The binder covers a surface built mostly from strands, where tyrosine, valine, isoleucine and leucine side chains lie beside charged residues and a lysine-rich loop. This surface belongs to a DUF2187 domain-containing protein from Clostridioides.

Target sequence: MKEIYKIGDVVDYNYIKGNSVKAIIKKIEEEGVLIEILICNKKSEKILQEDRIVSYKEITPVKKSI

Starting minibinder, 88 residues: SEEELRQYYSQNIITGYVLARRMRRRIRRSKSKKKKKRYKRLLKRLERLLKRYERLVARGEDVDEAEDELLDIQDAVIDALDGPADAD

In silico complex, binder last:
């Protein structure tokens, strides 16, 4: 549910089956969230920003390490 | 670590899918036959290299050569997308 998320949180976004990327929550709404993904080419180090409105089903909290 | 490596592969794969989507949008909006043809060639190569990379990752096989090629085509697509989207 949306109640565990707040603006500025880092989450795992399941962009495609079996593949997740870190994203930052920019805005919280009843039906979903606006997230920001930073896409980096690991060889050239070029960075692209991708903003996306996604459902709560597509994100999960980043788990805390013990 | 295995978790860090899995996340690294996921990021490379997701980057490919995001770039492919942006290139398809650029192709749809482009009015230049010359630019559209170039964009279609880049997209076709990106999709082919992305599928190959995904297969190697899924099989746990050596990705070094495929990764190098994937990162190169992704860089070329980024450069193409940074250019003007003019349709002169």
């Amino acid at each position: 549910m949306k109640e565990i998320y707040k603006i500025g949180d880092v989450v795992d976004y399941n962009y495609i089956k079996g593949n997740s990327v870190k994203a930052i929550i920019k805005k919280i709404e009843e039906e979903g969230v606006l997230i920001e993904i930073l896409i980096c080419n690991k060889k050239s180090e070029k960075i692209l920003q991708e903003d996306r409105i996604v459902s709560y089903k597509e994100i999960t909290p980043v788990k805390k390490s013990i | 670590s295995e978790e860090e490596l899995r996340q690294y592969y996921s990021q490379n794969i997701i980057t490919g899918y995001v770039l492919a989507r942006r290139m398809r949008r650029r192709i749809r909006r482009s009015k230049s036959k010359k630019k559209k043809k170039r964009y279609k060639r880049l997209l076709k190569r990106l999709e082919r290299l992305l599928k190959r990379y995904e297969r190697l990752v899924a099989r746990g096989e050596d990705v070094d050569e495929a990764e190098d090629e994937l990162l190169d085509i992704q860089d070329a697509v980024i450069d193409a997308l940074d250019g003007p989207a003019d349709a002169d």

Binder helix 1 lies across target Y15, V21, I39 and L48, while helix 3 meets target N41, K43, S44 and K46. All structures and outcomes here come from computation, with no affinity measured. Each candidate mutates the current lead, initially the starting design.

## Candidate 1: I14→M and V18→E

Binder I14 rests against target Y15, N19, S20 and V21, and binder V18 against target Y15, I39 and E50. The prediction is that I14→M with V18→E leaves the binder holding the target more tightly, and this becomes the current lead.

M14 touches target Y15, V21 and I37, while E18 forms a salt bridge with target R52 despite the nearby like charge of E50. Either the packing or the charge pair could explain the gain.

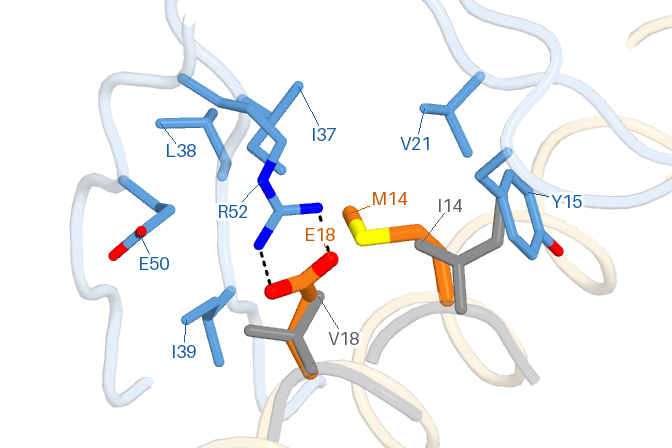
I14→M and V18→E, with old side chains gray, new ones orange, and target residues including Y15, I37 and R52 blue. These views use one predicted model apiece and draw its polar contacts as dashes; some don't hold up in repeat predictions, and the text doesn't count them.

## Candidate 2: M14→K

Binder M14 sits among target Y15, V21 and I37. Should the binder carry M14→K, its predicted affinity will fall sharply. No reliable bound arrangement emerges, probably because burying a charge in this hydrophobic patch is costly.

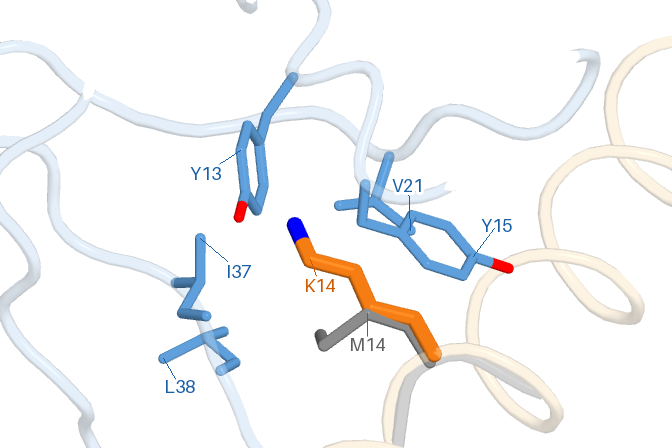
M14→K laid onto the lead's pose, beside target Y15, V21 and I37.

## Candidate 3: T15→Y and L71→Q

Binder T15 touches target I39 and hydrogen-bonds to the backbone of C40; binder L71 lies against target N41 and K43. The thing to know about T15→Y with L71→Q is that the pair greatly weakens the modelled interaction. The binder cannot be placed with confidence, and this result alone cannot assign blame.

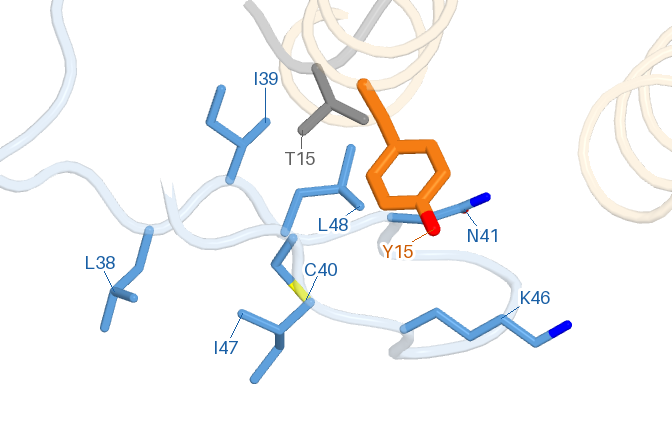
T15→Y near target I39, C40, N41 and L48.

## Candidate 4: Q7→E and L71→Q

Binder Q7 only grazes target K22, while binder L71 contacts target N41 and K43. Carrying Q7→E and L71→Q, the binder is expected to attach less firmly.

E7 gains a salt bridge with target K22. Q71 keeps its backbone hydrogen bond to target N41 but stops packing against it, a loss that may outweigh the new bridge.

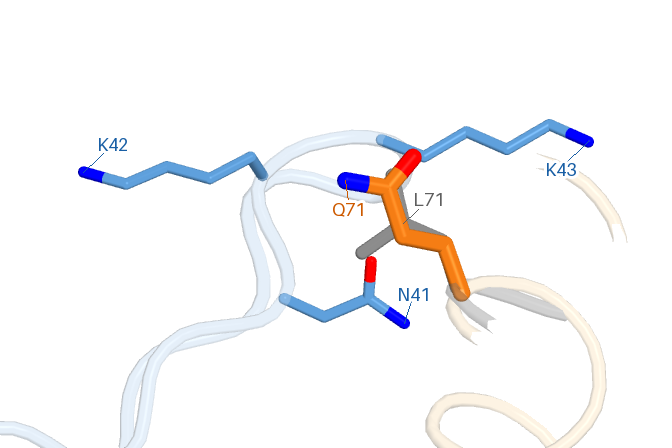
L71→Q beside target N41, K42 and K43.

## Candidate 5: L71→Q

Binder L71, against target N41 and K43, now changes alone. What L71→Q does to predicted binding is weaken it severely.

Position 71 again loses its packing with target N41, and binder D75 loses its salt bridge to target K46. Leucine's nonpolar bulk may help seat helix 3. The milder loss in candidate 4 suggests that E7 partly compensates there.

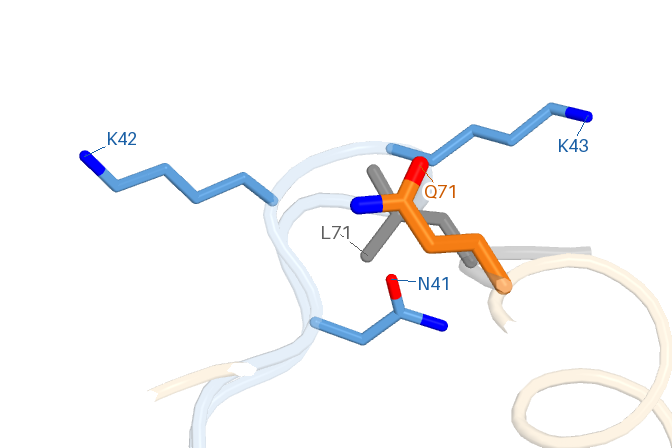
L71→Q with target N41, K42 and K43.

## Candidate 6: T15→Y

Binder T15 meets target I39 and the backbone of C40. On its own, T15→Y is predicted to leave binding about as tight as before, so the current lead stays.

The ring reaches target I39, N41, K46 and L48, but threonine's hydrogen bond goes, the binder shifts, and binder S10 exchanges its bonds to target Y15 and S20 for one to N19. Gains and losses appear to cancel.

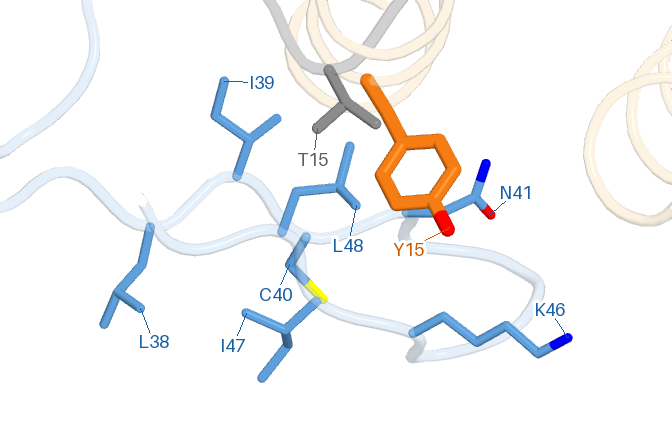
T15→Y among target I39, N41, K46 and L48.

## Candidate 7: Y8→Q and S10→W

Binder Y8 leans on target K42, and binder S10 hydrogen-bonds to target Y15 and the S20 backbone. Should the binder carry Y8→Q and S10→W, its computed affinity will drop steeply. No dependable complex results. Tryptophan may be too large for serine's place, though losing the tyrosine ring could also matter.

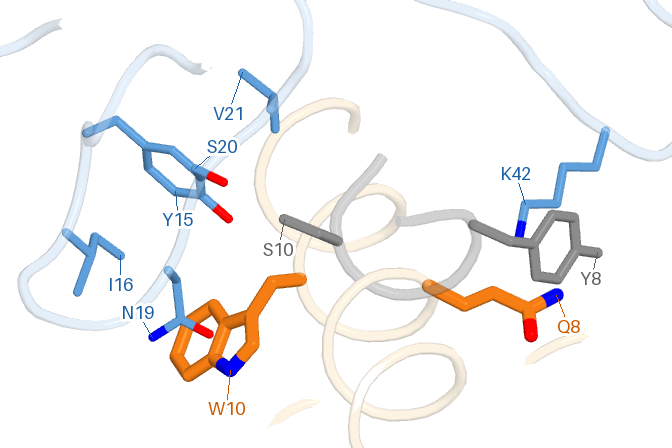
S10→W and Y8→Q near target Y15, S20 and K42.

## Candidate 8: Q7→D

Binder Q7 makes only glancing contact with target K22. The point about Q7→D is that it greatly weakens the predicted interaction.

D7 does form a salt bridge with target K22, while binder E18 loses contact with target I37. These changes do not readily explain so large a loss.

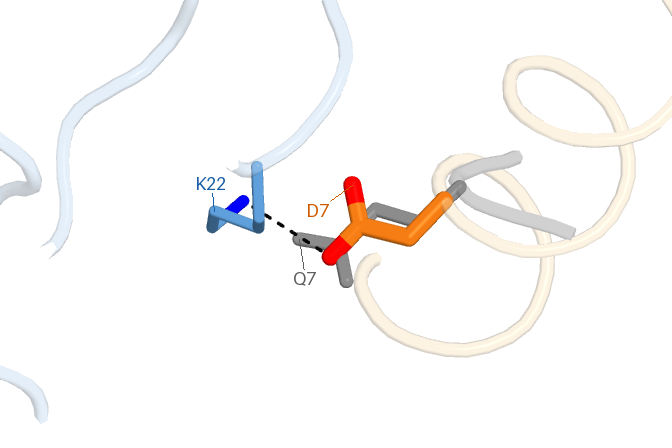
Q7→D beside target K22.

## Candidate 9: L71→I and D82→V

Binder L71 rests on target N41 and K43, and binder D82 scarcely reaches target L48. With L71→I and D82→V, the binder is expected to attach far less firmly. Its placement becomes uncertain. Both new side chains branch close to the backbone, which might unsettle helix 3 or its fit.

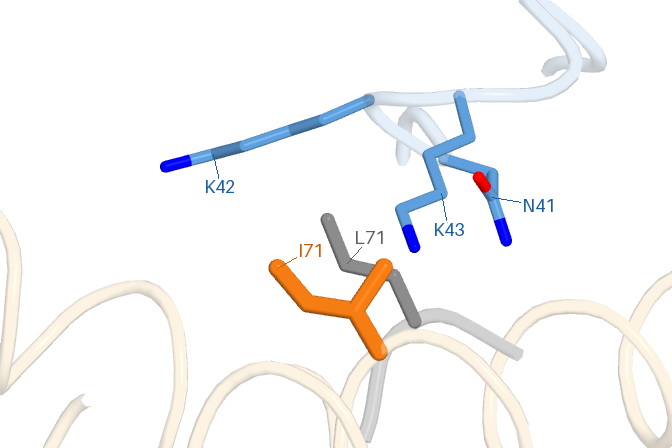
L71→I beside target N41, K42 and K43.

## Candidate 10: D75→E

Binder D75 hydrogen-bonds to target S44 and forms a salt bridge with K46. What D75→E does to modelled binding is weaken it greatly.

E75 still touches target S44 but makes neither bond. Since the charge is unchanged, the extra methylene probably carries the carboxylate out of position.

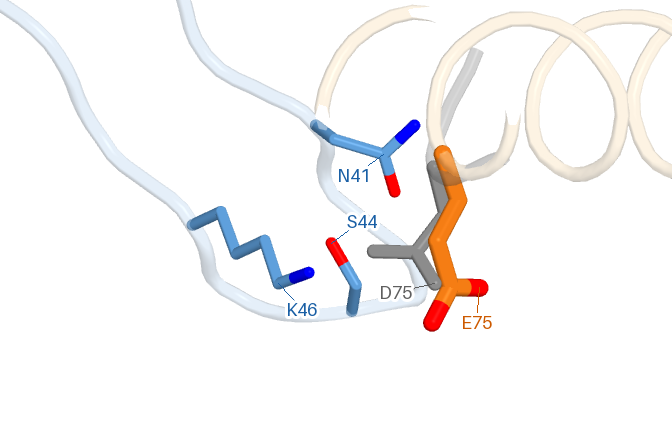
D75→E near target N41, S44 and K46.

## Candidate 11: I13→V, E18→M, R21→M and R22→F

Binder I13 touches target Y15, and binder R21 lies near the like-charged target R52. Binder E18 and R22 form salt bridges with target R52 and E50, respectively. Together, the four mutations are predicted to leave binding much looser.

No convincing arrangement is found. Removing both bridges plausibly costs more than relieving repulsion returns, though the individual effects are unresolved.

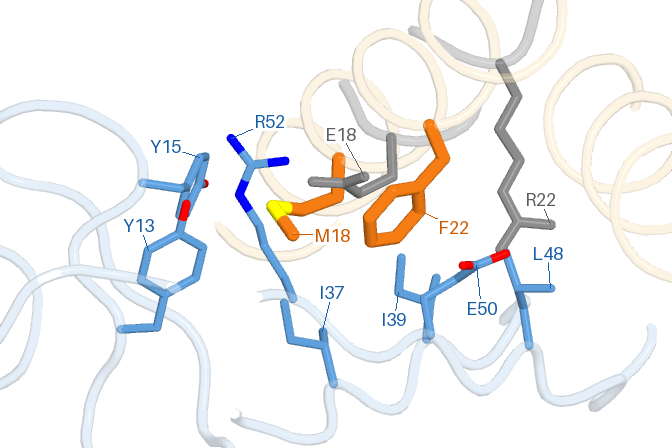
E18→M and R22→F near target I39, E50 and R52.

## Candidate 12: Q7→E, M14→L, I78→F and A80→V

Binder Q7 brushes target K22, M14 contacts target Y15, V21 and I37, and I78 meets target K46 and L48. Binder A80 has no lasting contact. Should the binder carry all four mutations, its predicted affinity will rise, making this the current lead.

F78 spreads across target I39, C40, N41, K46, I47 and L48. Binder E7 pairs with target K22, although near the like-charged target D12. L14 keeps methionine's partners, and V80 remains uninvolved. Broader packing and the salt bridge are plausible contributors, but neither is isolated.

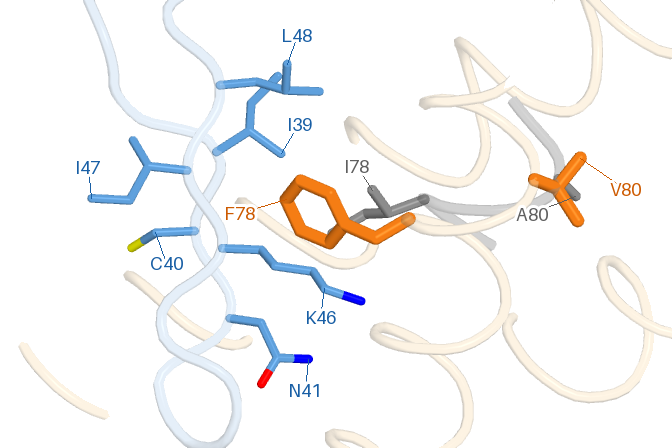
I78→F and A80→V, with target I39, N41, K46 and L48.

## Candidate 13: E7→Q, L14→A, E18→V and F78→K

Binder E7 and E18 pair with target K22 and R52, while binder L14 and F78 cover the patches around target V21 and L48. The thing to know about these mutations is that together they severely weaken the computed interaction. No trustworthy complex emerges, perhaps because two salt bridges and two hydrophobic anchors go at once.

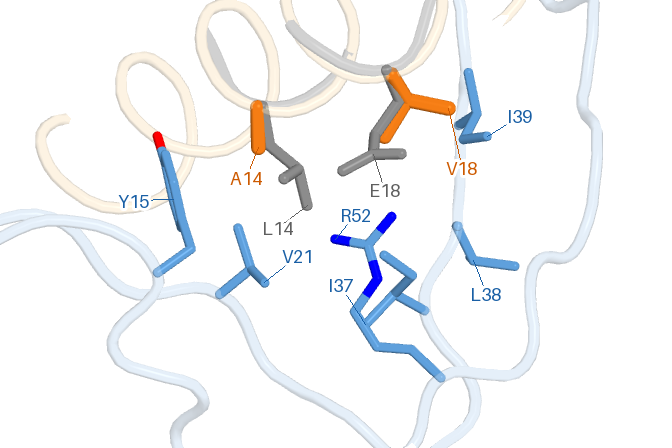
L14→A and E18→V laid onto the lead's pose, near target Y15, V21, I37 and R52.

## Candidate 14: T15→Y

In the current lead, binder T15 touches target I39 and C40 and hydrogen-bonds to the latter's backbone. Carrying T15→Y, the binder is expected to attach more firmly, and it becomes the current lead.

The new tyrosine contacts target I39, C40, N41 and L48 and hydrogen-bonds to the K46 backbone. The same mutation is roughly neutral in candidate 6, so its value seems to depend on the mutations from candidate 12. Binder F78, on the same patch, may help position it.

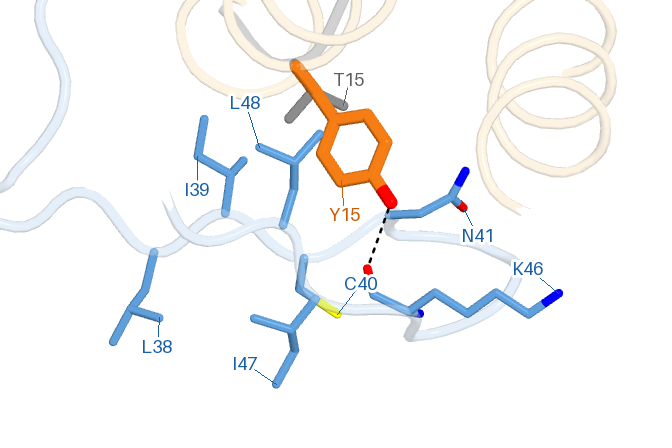
T15→Y among target I39, C40, N41, K46 and L48.

## Candidate 15: N12→G and D75→W

Binder N12 skims target K42; binder D75 touches target S44 and pairs with K46. What N12→G and D75→W do to predicted binding is weaken it drastically. The binder has no well-defined placement. Tryptophan removes a charge partner and adds bulk, and glycine may loosen helix 1.

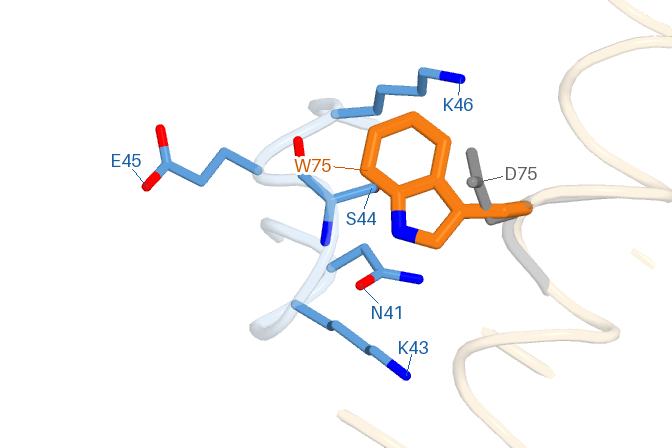
D75→W laid onto the lead's pose, beside target S44 and K46.

## Candidate 16: L14→K and D68→E

Binder L14 nestles among target Y15, V21, I37 and I39, and binder D68 forms a salt bridge with target K43. By prediction, L14→K with D68→E leaves the binder holding on far less tightly. No reliable structure results. Candidate 2 makes lysine the likelier cause, although D68→E is never tested alone.

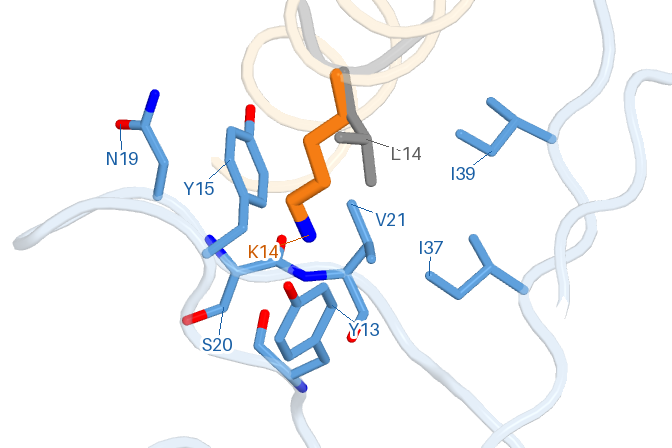
L14→K laid onto the lead's pose, among target Y15, V21, I37 and I39.

## What this target wants

Candidate 14 is the best design overall, with predicted binding far stronger than at the start and a confidently modelled interface. It carries Q7→E, I14→L, T15→Y, V18→E, I78→F and A80→V.

Final sequence: SEEELREYYSQNILYGYELARRMRRRIRRSKSKKKKKRYKRLLKRLERLLKRYERLVARGEDVDEAEDELLDIQDAVFDVLDGPADAD

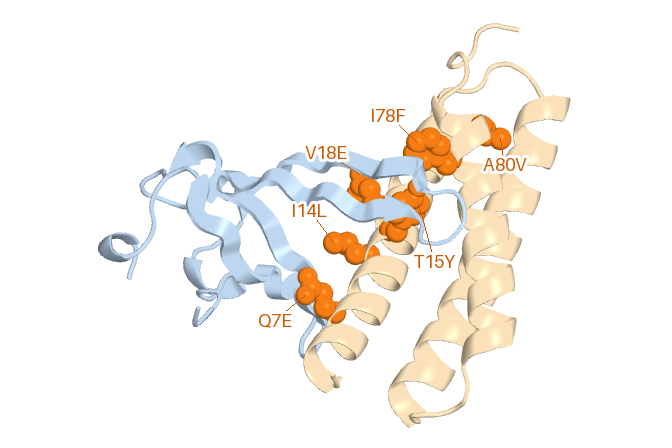
The final complex, with the target pale blue, the binder pale orange, and side chains that differ from the start as orange spheres.

The predictions favor a hydrophobic centre. Binder position 14 suits leucine or methionine against target Y15, V21 and I37, and position 71 suits leucine against target N41 and K43. Tyrosine at binder position 15 and phenylalanine at 78 cover the region around target I39 and K46, though the tyrosine's benefit depends on the surrounding sequence.

Around that centre, the favored design keeps a small polar S10 beside target S20 and matches the target's charges. Binder E7 meets target K22, E18 meets target R52, R21 and R22 meet target E50, D68 and D72 meet target K43, and D75 and D79 meet target K46.

The predictions most clearly disfavor lysine at binder position 14, glutamine at 71, aspartate at 7 and glutamate at 75. Tryptophan at 10 or 75 is also suspect, though tested only alongside other mutations. On this surface, a complementary charge appears to need a side chain of suitable length as well.